Researcher: What surface of the target does this nanobody cover?

Modeller: It covers a patch of beta strands and adjoining loops on an HTH LytTR-type domain-containing protein, where hydrophobic side chains lie among charged ones. All structures and outcomes here are computed, and none is measured.

Researcher: The target sequence is: MRTVLKATCGKHSKEISVSQITHFVAEDKYVIAYYPDGVLVLNETLKALEAELADEFIRAHRKALVRRSLISMFKTRPDDSQAGEVLLLGTENWIPVSRSHSAQIKSAMGA

The starting nanobody is: QVQLVESGGGMVQPGGSLRLSCAASGFTDSIILMSWVRRAPGKGPEWVSTITKSGFLISYADSVKGRFTISRDNAKNTLYLQMNSLKPEDTALYYCTAAVVIPHGGTLEAYDYWGQGTQVTVSS

Predicted structure:
């Protein structure tokens, strides 16, 4: 299980500790890793990251993986009570939660 | 090789509305997210809002939540910022930015592109 994420930015590599990552979002064929001071773009899959980092992160959406310890509030969508958004503590981000992942996100909040 | 051109700025009274546009051209398929950033007189840049390529994740600065709405039209490669309930403190030069990722020889090159900005002035 890795403790740092590495990415190349131009001709240089950039490393961010996994402990600083709040969430991952799939975009196009890349994954954007978010941390307080910026983002890191990874040429990896959300599926691979989910499998490796399952102790720290949980799937909220087919496009989003969130840090378990930061899940603070769940807000249902006006048009679908089984889908919603989750607030990550210490961020200003509400992350979409799909219908198929709502139960596990709500369960993780109760732990 | 991404060009960004903002438009829609102007003068407006407090409480008014404006809609900013940002037309993107060039290697637009390589854009992974777009943002609005503003620079008020005598201040450094202040992030306003960000939207990912797919529109999946949208974020706002606390100072504009509930008043501003970011959106994009992928068919037109255009980013929008609908600004409602404008206040004098919203007076700034508004920039469109795009984060671009290009694969190069087994590495990824990341670039930030900026437009020239469009002026928004809110005064009574």
């Amino acid at each position: 299980m890795r403790t740092v994420l590495k990415a190349t930015c131009g001709k240089h590599s950039k490393e961010i500790s996994v402990s600083q990552i709040t969430h991952f979002v799939a975009e196009d064929k890349y994954v954007i890793a978010y941390y307080p001071d910026g983002v890191l773009v990874l040429n990896e899959t959300l599926k691979a990251l989910e499998a490796e980092l399952a102790d720290e992160f949980i799937r909220a959406h087919r496009k989003a993986l969130v840090r378990r310890s930061l899940i603070s509030m769940f807000k249902t969508r006006p048009d679908d009570s089984q889908a919603g958004e989750v607030l990550l503590l210490g961020t200003e981000n509400w992350i979409p939660v799909s219908r198929s992942h709502s139960a596990q996100i709500k369960s993780a909040m109760g732990a | 090789q991404v060009q960004l051109v903002e438009s829609g700025g102007g003068m407006v009274q407090p409480g008014g509305s404006l809609r900013l546009s940002c037309a993107a051209s060039g290697f637009t398929d390589s854009i992974i997210l777009m943002s609005w950033v503003r620079r008020a007189p005598g201040k450094g840049p202040e992030w306003v809002s960000t939207i990912t390529k797919s529109g999946f994740l949208i974020s706002y600065a606390d100072s504009v939540k509930g008043r501003f709405t970011i959106s994009r039209d992928n068919a037109k490669n255009t980013l929008y910022l609908q600004m409602n309930s404008l206040k004098p403190e919203d007076t700034a030069l508004y920039y469109c930015t795009a984060a671009v990722v290009i694969p190069h020889g087994g590495t990824l090159e990341a670039y930030d592109y900026w437009g020239q900005g469009t002026q928004v002035t809110v005064s009574s």

Numbering runs sequentially along each chain, without an antibody scheme. Mutations are always in the binder, and each mutant is made from the best design so far and compared with it. How do you rate T52Y with L57I, both in CDR2?

Modeller: Harmful to predicted binding. T52 lies against target E27 and hydrogen bonds to it, while L57 rests on target Y34 and I95. The mutant has no reliable bound pose. Tyrosine may be too bulky here, but the pair cannot show which mutation is responsible.

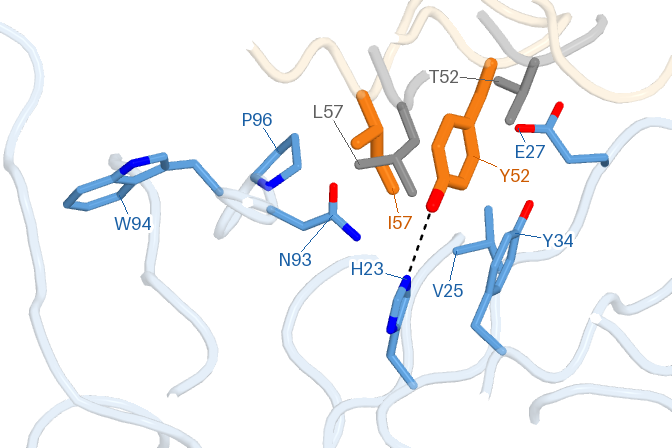
T52Y and L57I near target E27 and Y34, with old side chains gray, new ones orange and target residues blue. Each close-up shows one of several predicted models, with close polar atoms joined by dashes; the description keeps to bonds found in a majority of the models.

Researcher: Is the L57M mutant a stronger binder?

Modeller: No, it is predicted to be about equivalent. Methionine keeps leucine's contacts with target Y34 and I95 and reaches V25 and N93, while binder K65 gains a hydrogen bond to the backbone of target E92. These additions bring no clear advantage, so L57 stays.

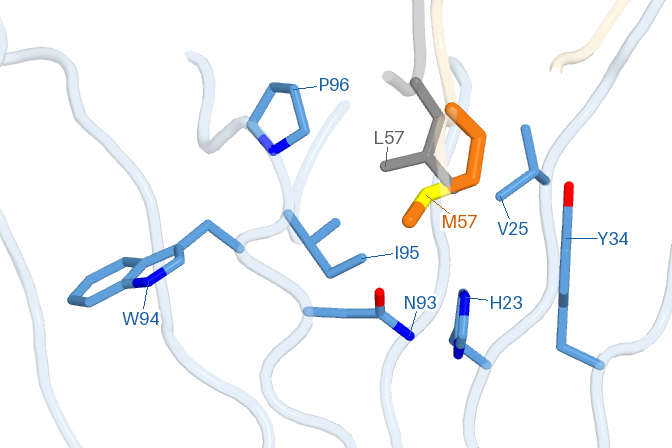
L57M beside target V25, Y34, N93 and I95.

Researcher: Is S54K, also in CDR2, an improvement?

Modeller: No, it is a predicted step backward. S54 hydrogen bonds to target E27 through both backbone and side chain, and also to target K63. With lysine, the binder cannot be placed with confidence. A long, charged side chain probably cannot stand in for the small hydroxyl in that network.

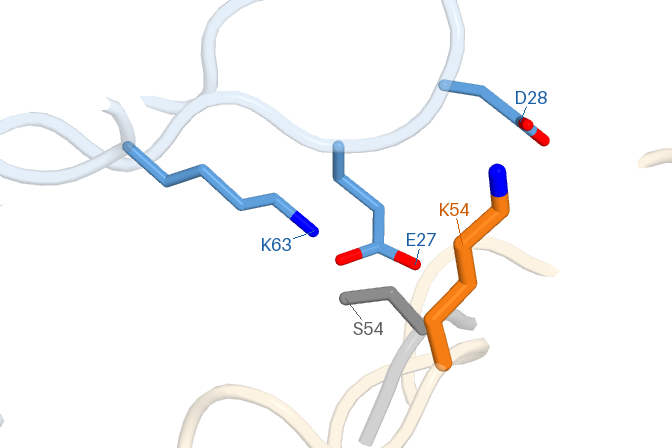
S54K beside target E27, D28 and K63.

Researcher: Does F56S in CDR2, together with L108V in CDR3, reduce affinity?

Modeller: Yes, predicted affinity decreases. The F56 ring nestles among target V25, H61, K63, A64 and P96, and L108 meets target Y30 and N43. Both replacements remove nonpolar bulk, which may loosen the fit, but the mutant's pose is uncertain and their effects cannot be separated.

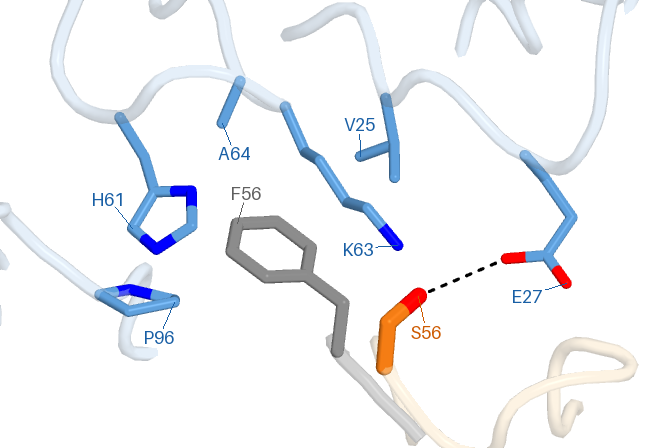
F56S among target V25, H61, K63, A64 and P96.

Researcher: How do you rate F56Q alone?

Modeller: Most likely harmful, by the prediction. No dependable pose emerges to show what glutamine touches. I infer that a flexible, polar amide is a poor substitute for the broad hydrophobic ring against target V25, A64 and P96.

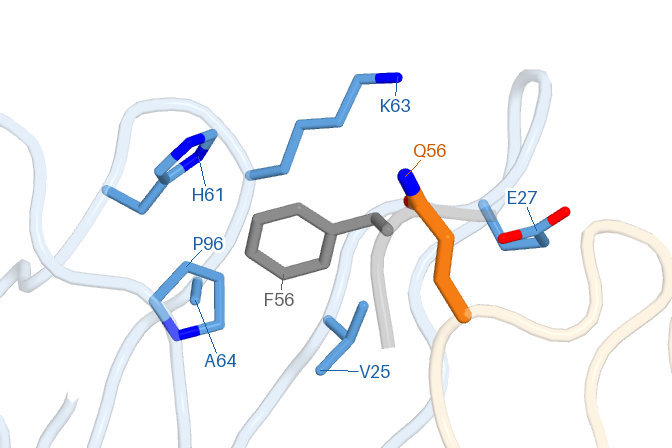
F56Q among target V25, H61, K63, A64 and P96.

Researcher: Does T52N make a stronger binder?

Modeller: No, it is modelled as weaker, and its position on the target is unclear. Asparagine can donate hydrogen bonds too, so polarity alone seems insufficient. Threonine's compact, branched shape may be what positions its hydroxyl against target E27.

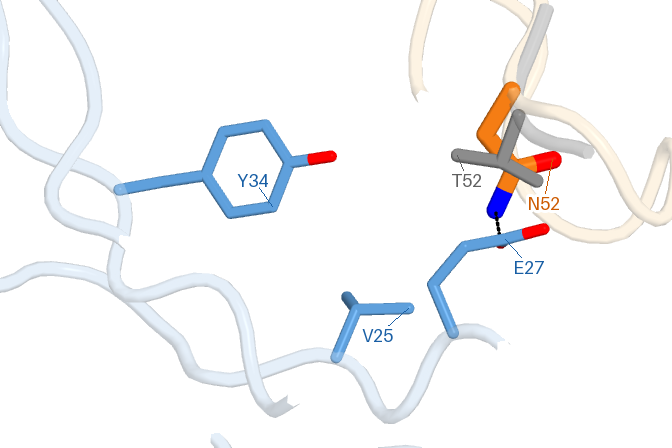
T52N near target V25, E27 and Y34.

Researcher: Is the CDR2 pair S54R and S59R an improvement?

Modeller: No, the prediction puts it behind. It removes the S54 hydroxyl that bonds to target E27 and K63, and the S59 hydroxyl that bonds to target N93. Without a trustworthy pose, I cannot say where the arginines go or divide the loss between them. The starting design remains the best so far.

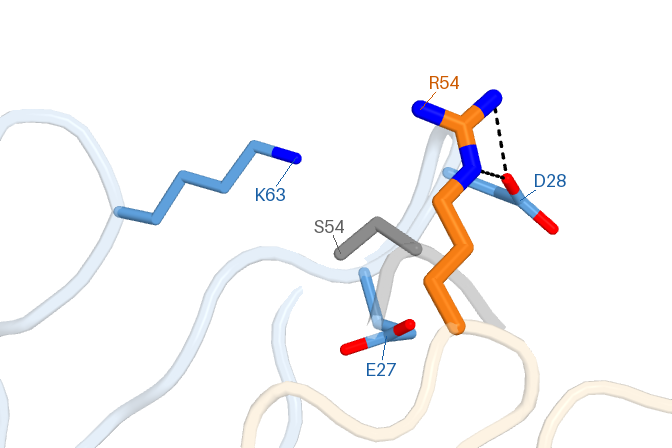
S54R beside target E27, D28 and K63.

Researcher: Does L108I reduce affinity?

Modeller: No, predicted affinity increases greatly. Isoleucine retains leucine's contacts with target Y30 and N43 and adds V41 and L42. Nearby, binder A110 gains a backbone-to-backbone hydrogen bond with target T8. Leucine and isoleucine are the same size, so branching closer to the backbone probably seats CDR3 better against the strands. L108I is carried forward.

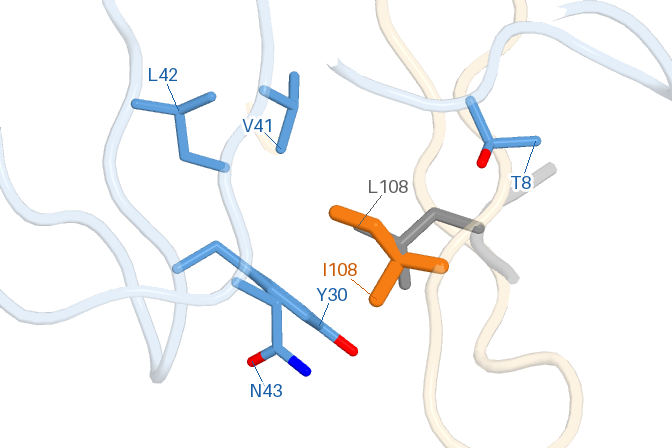
L108I with target T8, Y30, V41, L42 and N43.

Researcher: How do you rate A110S, in the same loop?

Modeller: Beneficial, according to the prediction. A110 now pairs its backbone with target T8 and G10 and touches V41. Serine preserves all of this, and its hydroxyl adds a hydrogen bond to the target T8 backbone, which may steady the pairing at little cost in space. A110S joins the best design so far.

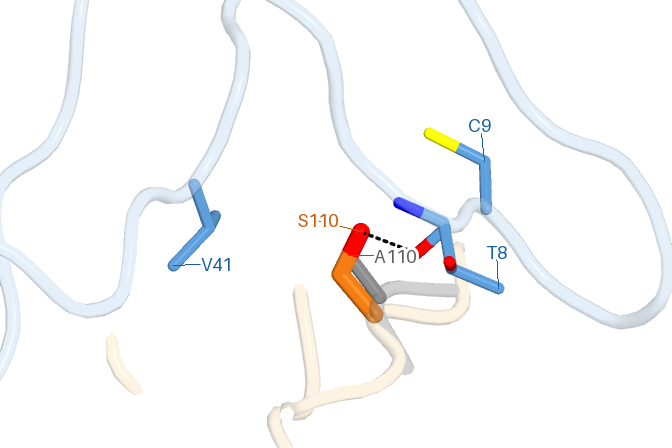
A110S beside target T8, C9 and V41.

Researcher: Is the S110L mutant a stronger binder than that?

Modeller: No, it is expected to be weaker. Leucine still touches target V41 and keeps the backbone bond to G10, but both the side-chain and backbone bonds to target T8 disappear. Its bulk may push the loop away from the strand.

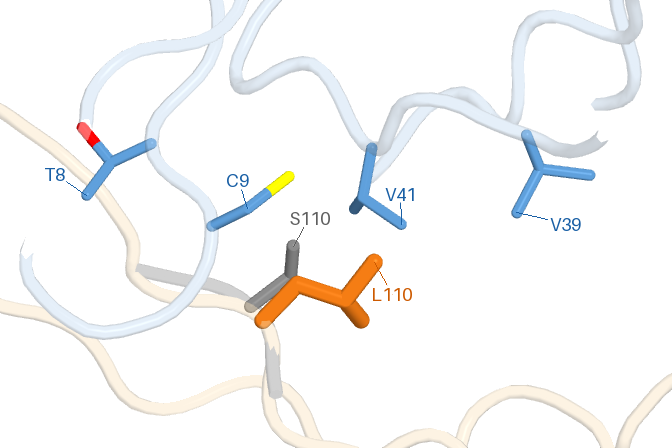
S110L beside target T8, C9, V39 and V41.

Researcher: Is S54R an improvement on its own?

Modeller: No, it is a step backward in computed binding. Arginine forms a salt bridge with target D28 but gives up serine's hydrogen bonds to target E27 and K63. Binder K65 also loses a salt bridge with target E92. The new charge pair apparently does not repay those losses, which agrees with the S54K outcome.

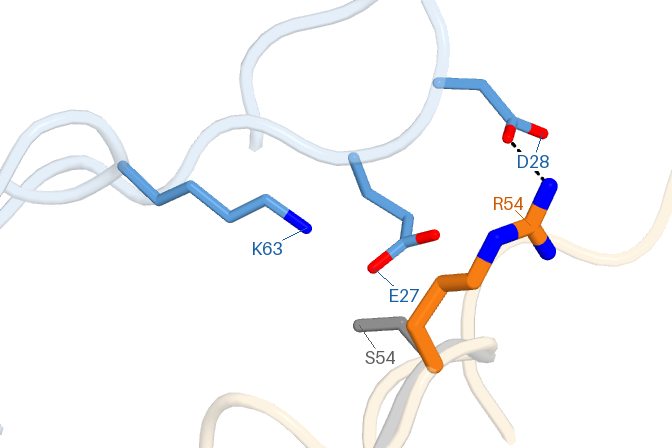
S54R near target E27, D28 and K63.

Researcher: Do A99L and E109V together, both in CDR3, reduce affinity?

Modeller: No, modelled affinity rises. A99 has no consistent contact with the target, whereas leucine reaches target V41. E109 lies against target T8 in the best design so far, and valine covers both T8 and G10. Added hydrophobic packing is a plausible reason, though neither mutation can take the credit alone. Both are carried forward.

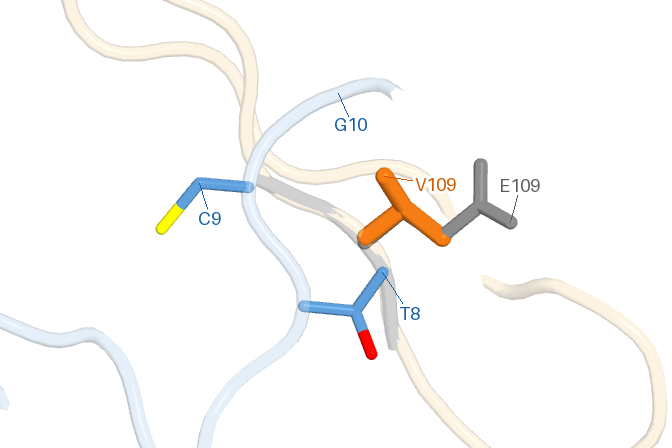
E109V beside target T8, C9 and G10.

Researcher: How do you rate D29S, in CDR1?

Modeller: Most likely neutral for predicted binding. D29 only grazes target D28, and serine makes no lasting contact, although binder S30 gains a hydrogen bond to that aspartate. The position seems too peripheral for this swap to matter, so D29 stays.

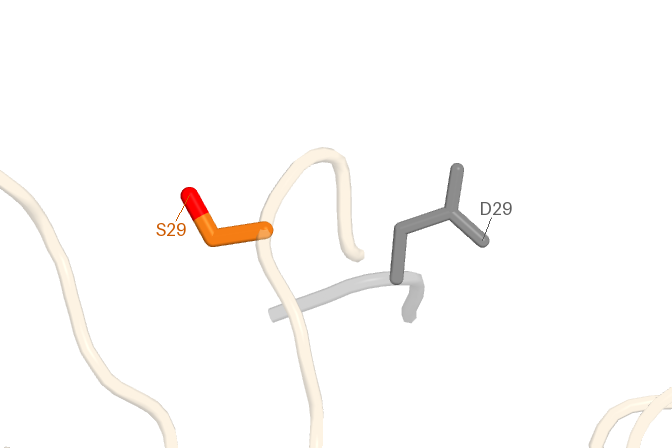
D29S, with the old binder laid onto the new pose and no target residue close enough to draw.

Researcher: Does I108K give a stronger binder?

Modeller: No, a weaker one in the prediction. Lysine still meets target Y30 and N43 but loses V41 and L42, the same contacts that distinguish isoleucine from leucine. Binder K53 also stops packing against target D28. This supports the idea that position 108 needs both isoleucine's shape and its nonpolar character.

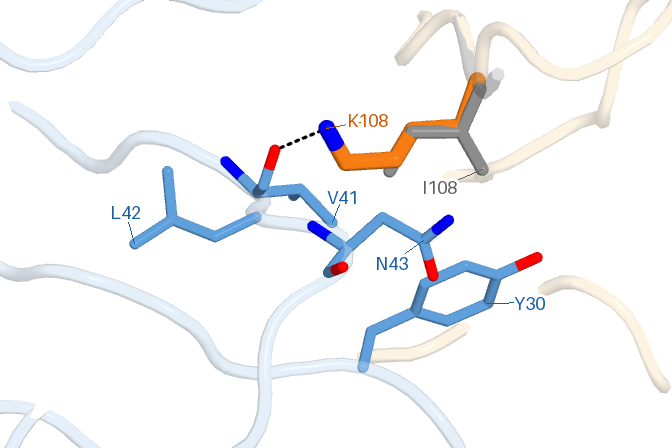
I108K with target Y30, V41, L42 and N43.

Researcher: Is P103R, in CDR3, an improvement?

Modeller: No, it is predicted to be on par. Proline just brushes target Y30. Arginine hydrogen bonds to target N43 but brings its positive charge near target K29, and the two effects may cancel. P103 is retained.

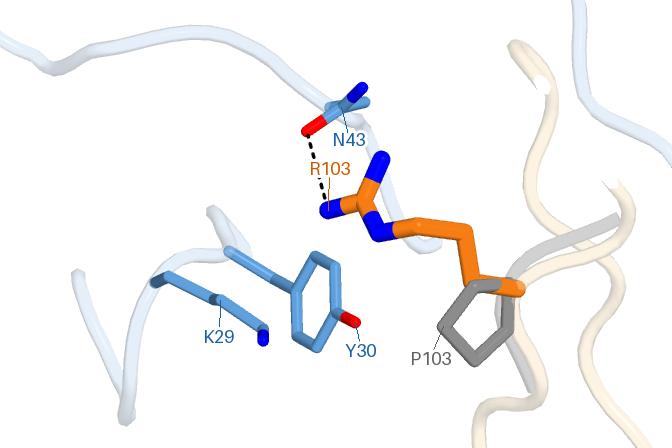
P103R near target K29, Y30 and N43.

Researcher: Does V101F, also in CDR3, reduce affinity?

Modeller: Yes, computed affinity falls sharply. Phenylalanine touches target Y30 and V41 as valine does, but binder I108 loses target V41 and L42, and binder K53 no longer rests against target E27. The large ring probably acts as a wedge, keeping its own contacts while displacing others.

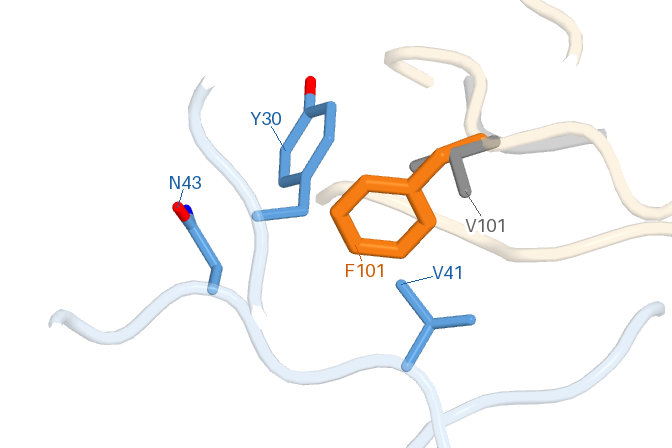
V101F beside target Y30, V41 and N43.

Researcher: How do you rate S59T with V101I?

Modeller: Neutral, most likely, in modelled binding. S59 by now only skims target N93, and threonine sits more closely against it. Isoleucine keeps valine's contacts with target Y30 and V41. These small enlargements appear tolerated together, though opposing effects could be hidden. Neither is kept.

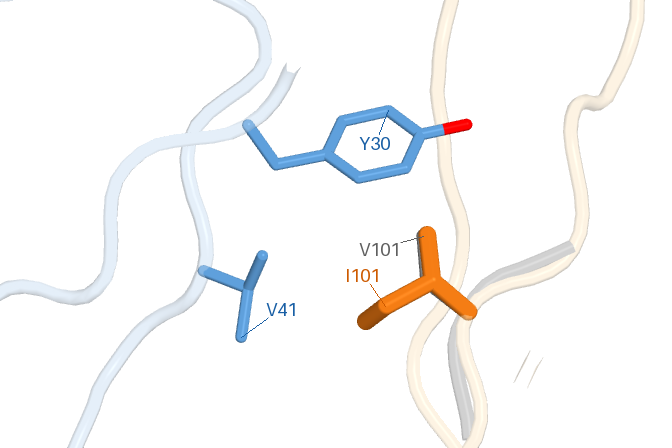
V101I beside target Y30 and V41.

Researcher: Is the S110T mutant a stronger binder?

Modeller: No, the prediction makes it roughly equivalent. Both residues pair their backbones with target T8 and G10 and touch V41. Threonine's extra methyl group seems to fit without adding anything, so S110 stays.

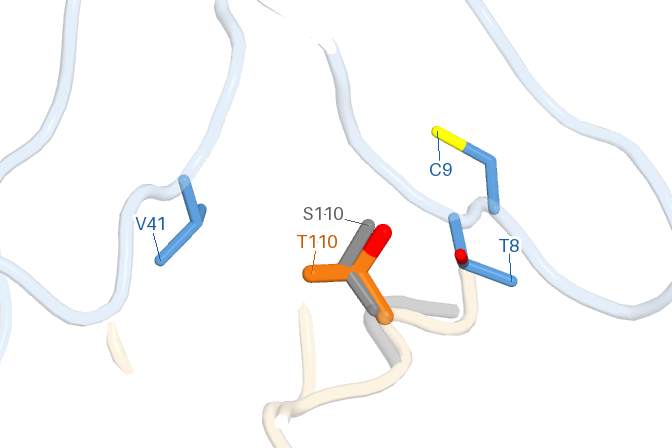
S110T beside target T8, C9 and V41.

Researcher: Which design is best overall?

Modeller: The one carrying A99L, L108I, E109V and A110S, all in CDR3. It is predicted to bind far better than the start, and its interface is modelled with confidence.

Its sequence is: QVQLVESGGGMVQPGGSLRLSCAASGFTDSIILMSWVRRAPGKGPEWVSTITKSGFLISYADSVKGRFTISRDNAKNTLYLQMNSLKPEDTALYYCTALVVIPHGGTIVSYDYWGQGTQVTVSS

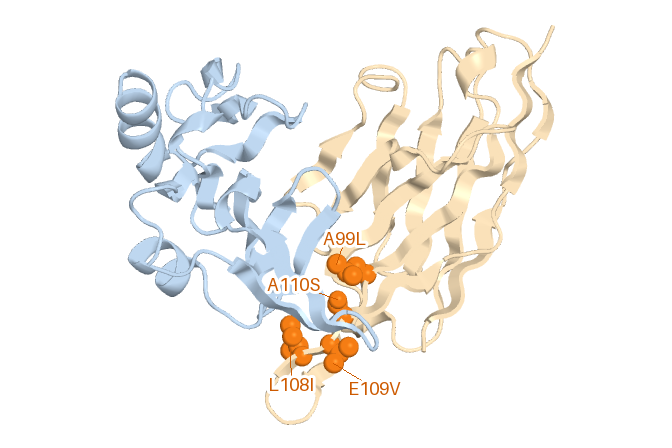
The whole final complex, with the target pale blue, the binder pale orange and the side chains that differ from the start as orange spheres.

Researcher: What does this target want from a binder?

Modeller: In CDR2, the predictions favor small hydroxyl-bearing residues, T52 and S54, against target E27, and the aromatic F56 among target V25, H61, K63, A64 and P96. Leucine or methionine serves at binder position 57, over target Y34 and I95. Binder K53 pairs with target D28, and binder I32 and L33 cover the target's own I32, though no mutant tests those positions.

In CDR3, they favor medium-sized aliphatic side chains around target Y30 and V41, above all isoleucine at 108, with valine or perhaps isoleucine at 101. L99 and V109 are favored as a pair. Position 110 does best with serine or threonine, which leave its backbone paired with target T8 and G10. Serine's additional hydroxyl bond is absent from the final model, so that explanation for its benefit remains tentative.

The predictions argue against long cationic residues at binder position 54, amides at 52 or 56, lysine at 108, phenylalanine at 101 and leucine at 110. They favor a close fit that preserves the surrounding packing and hydrogen bonds over a new contact made at their expense.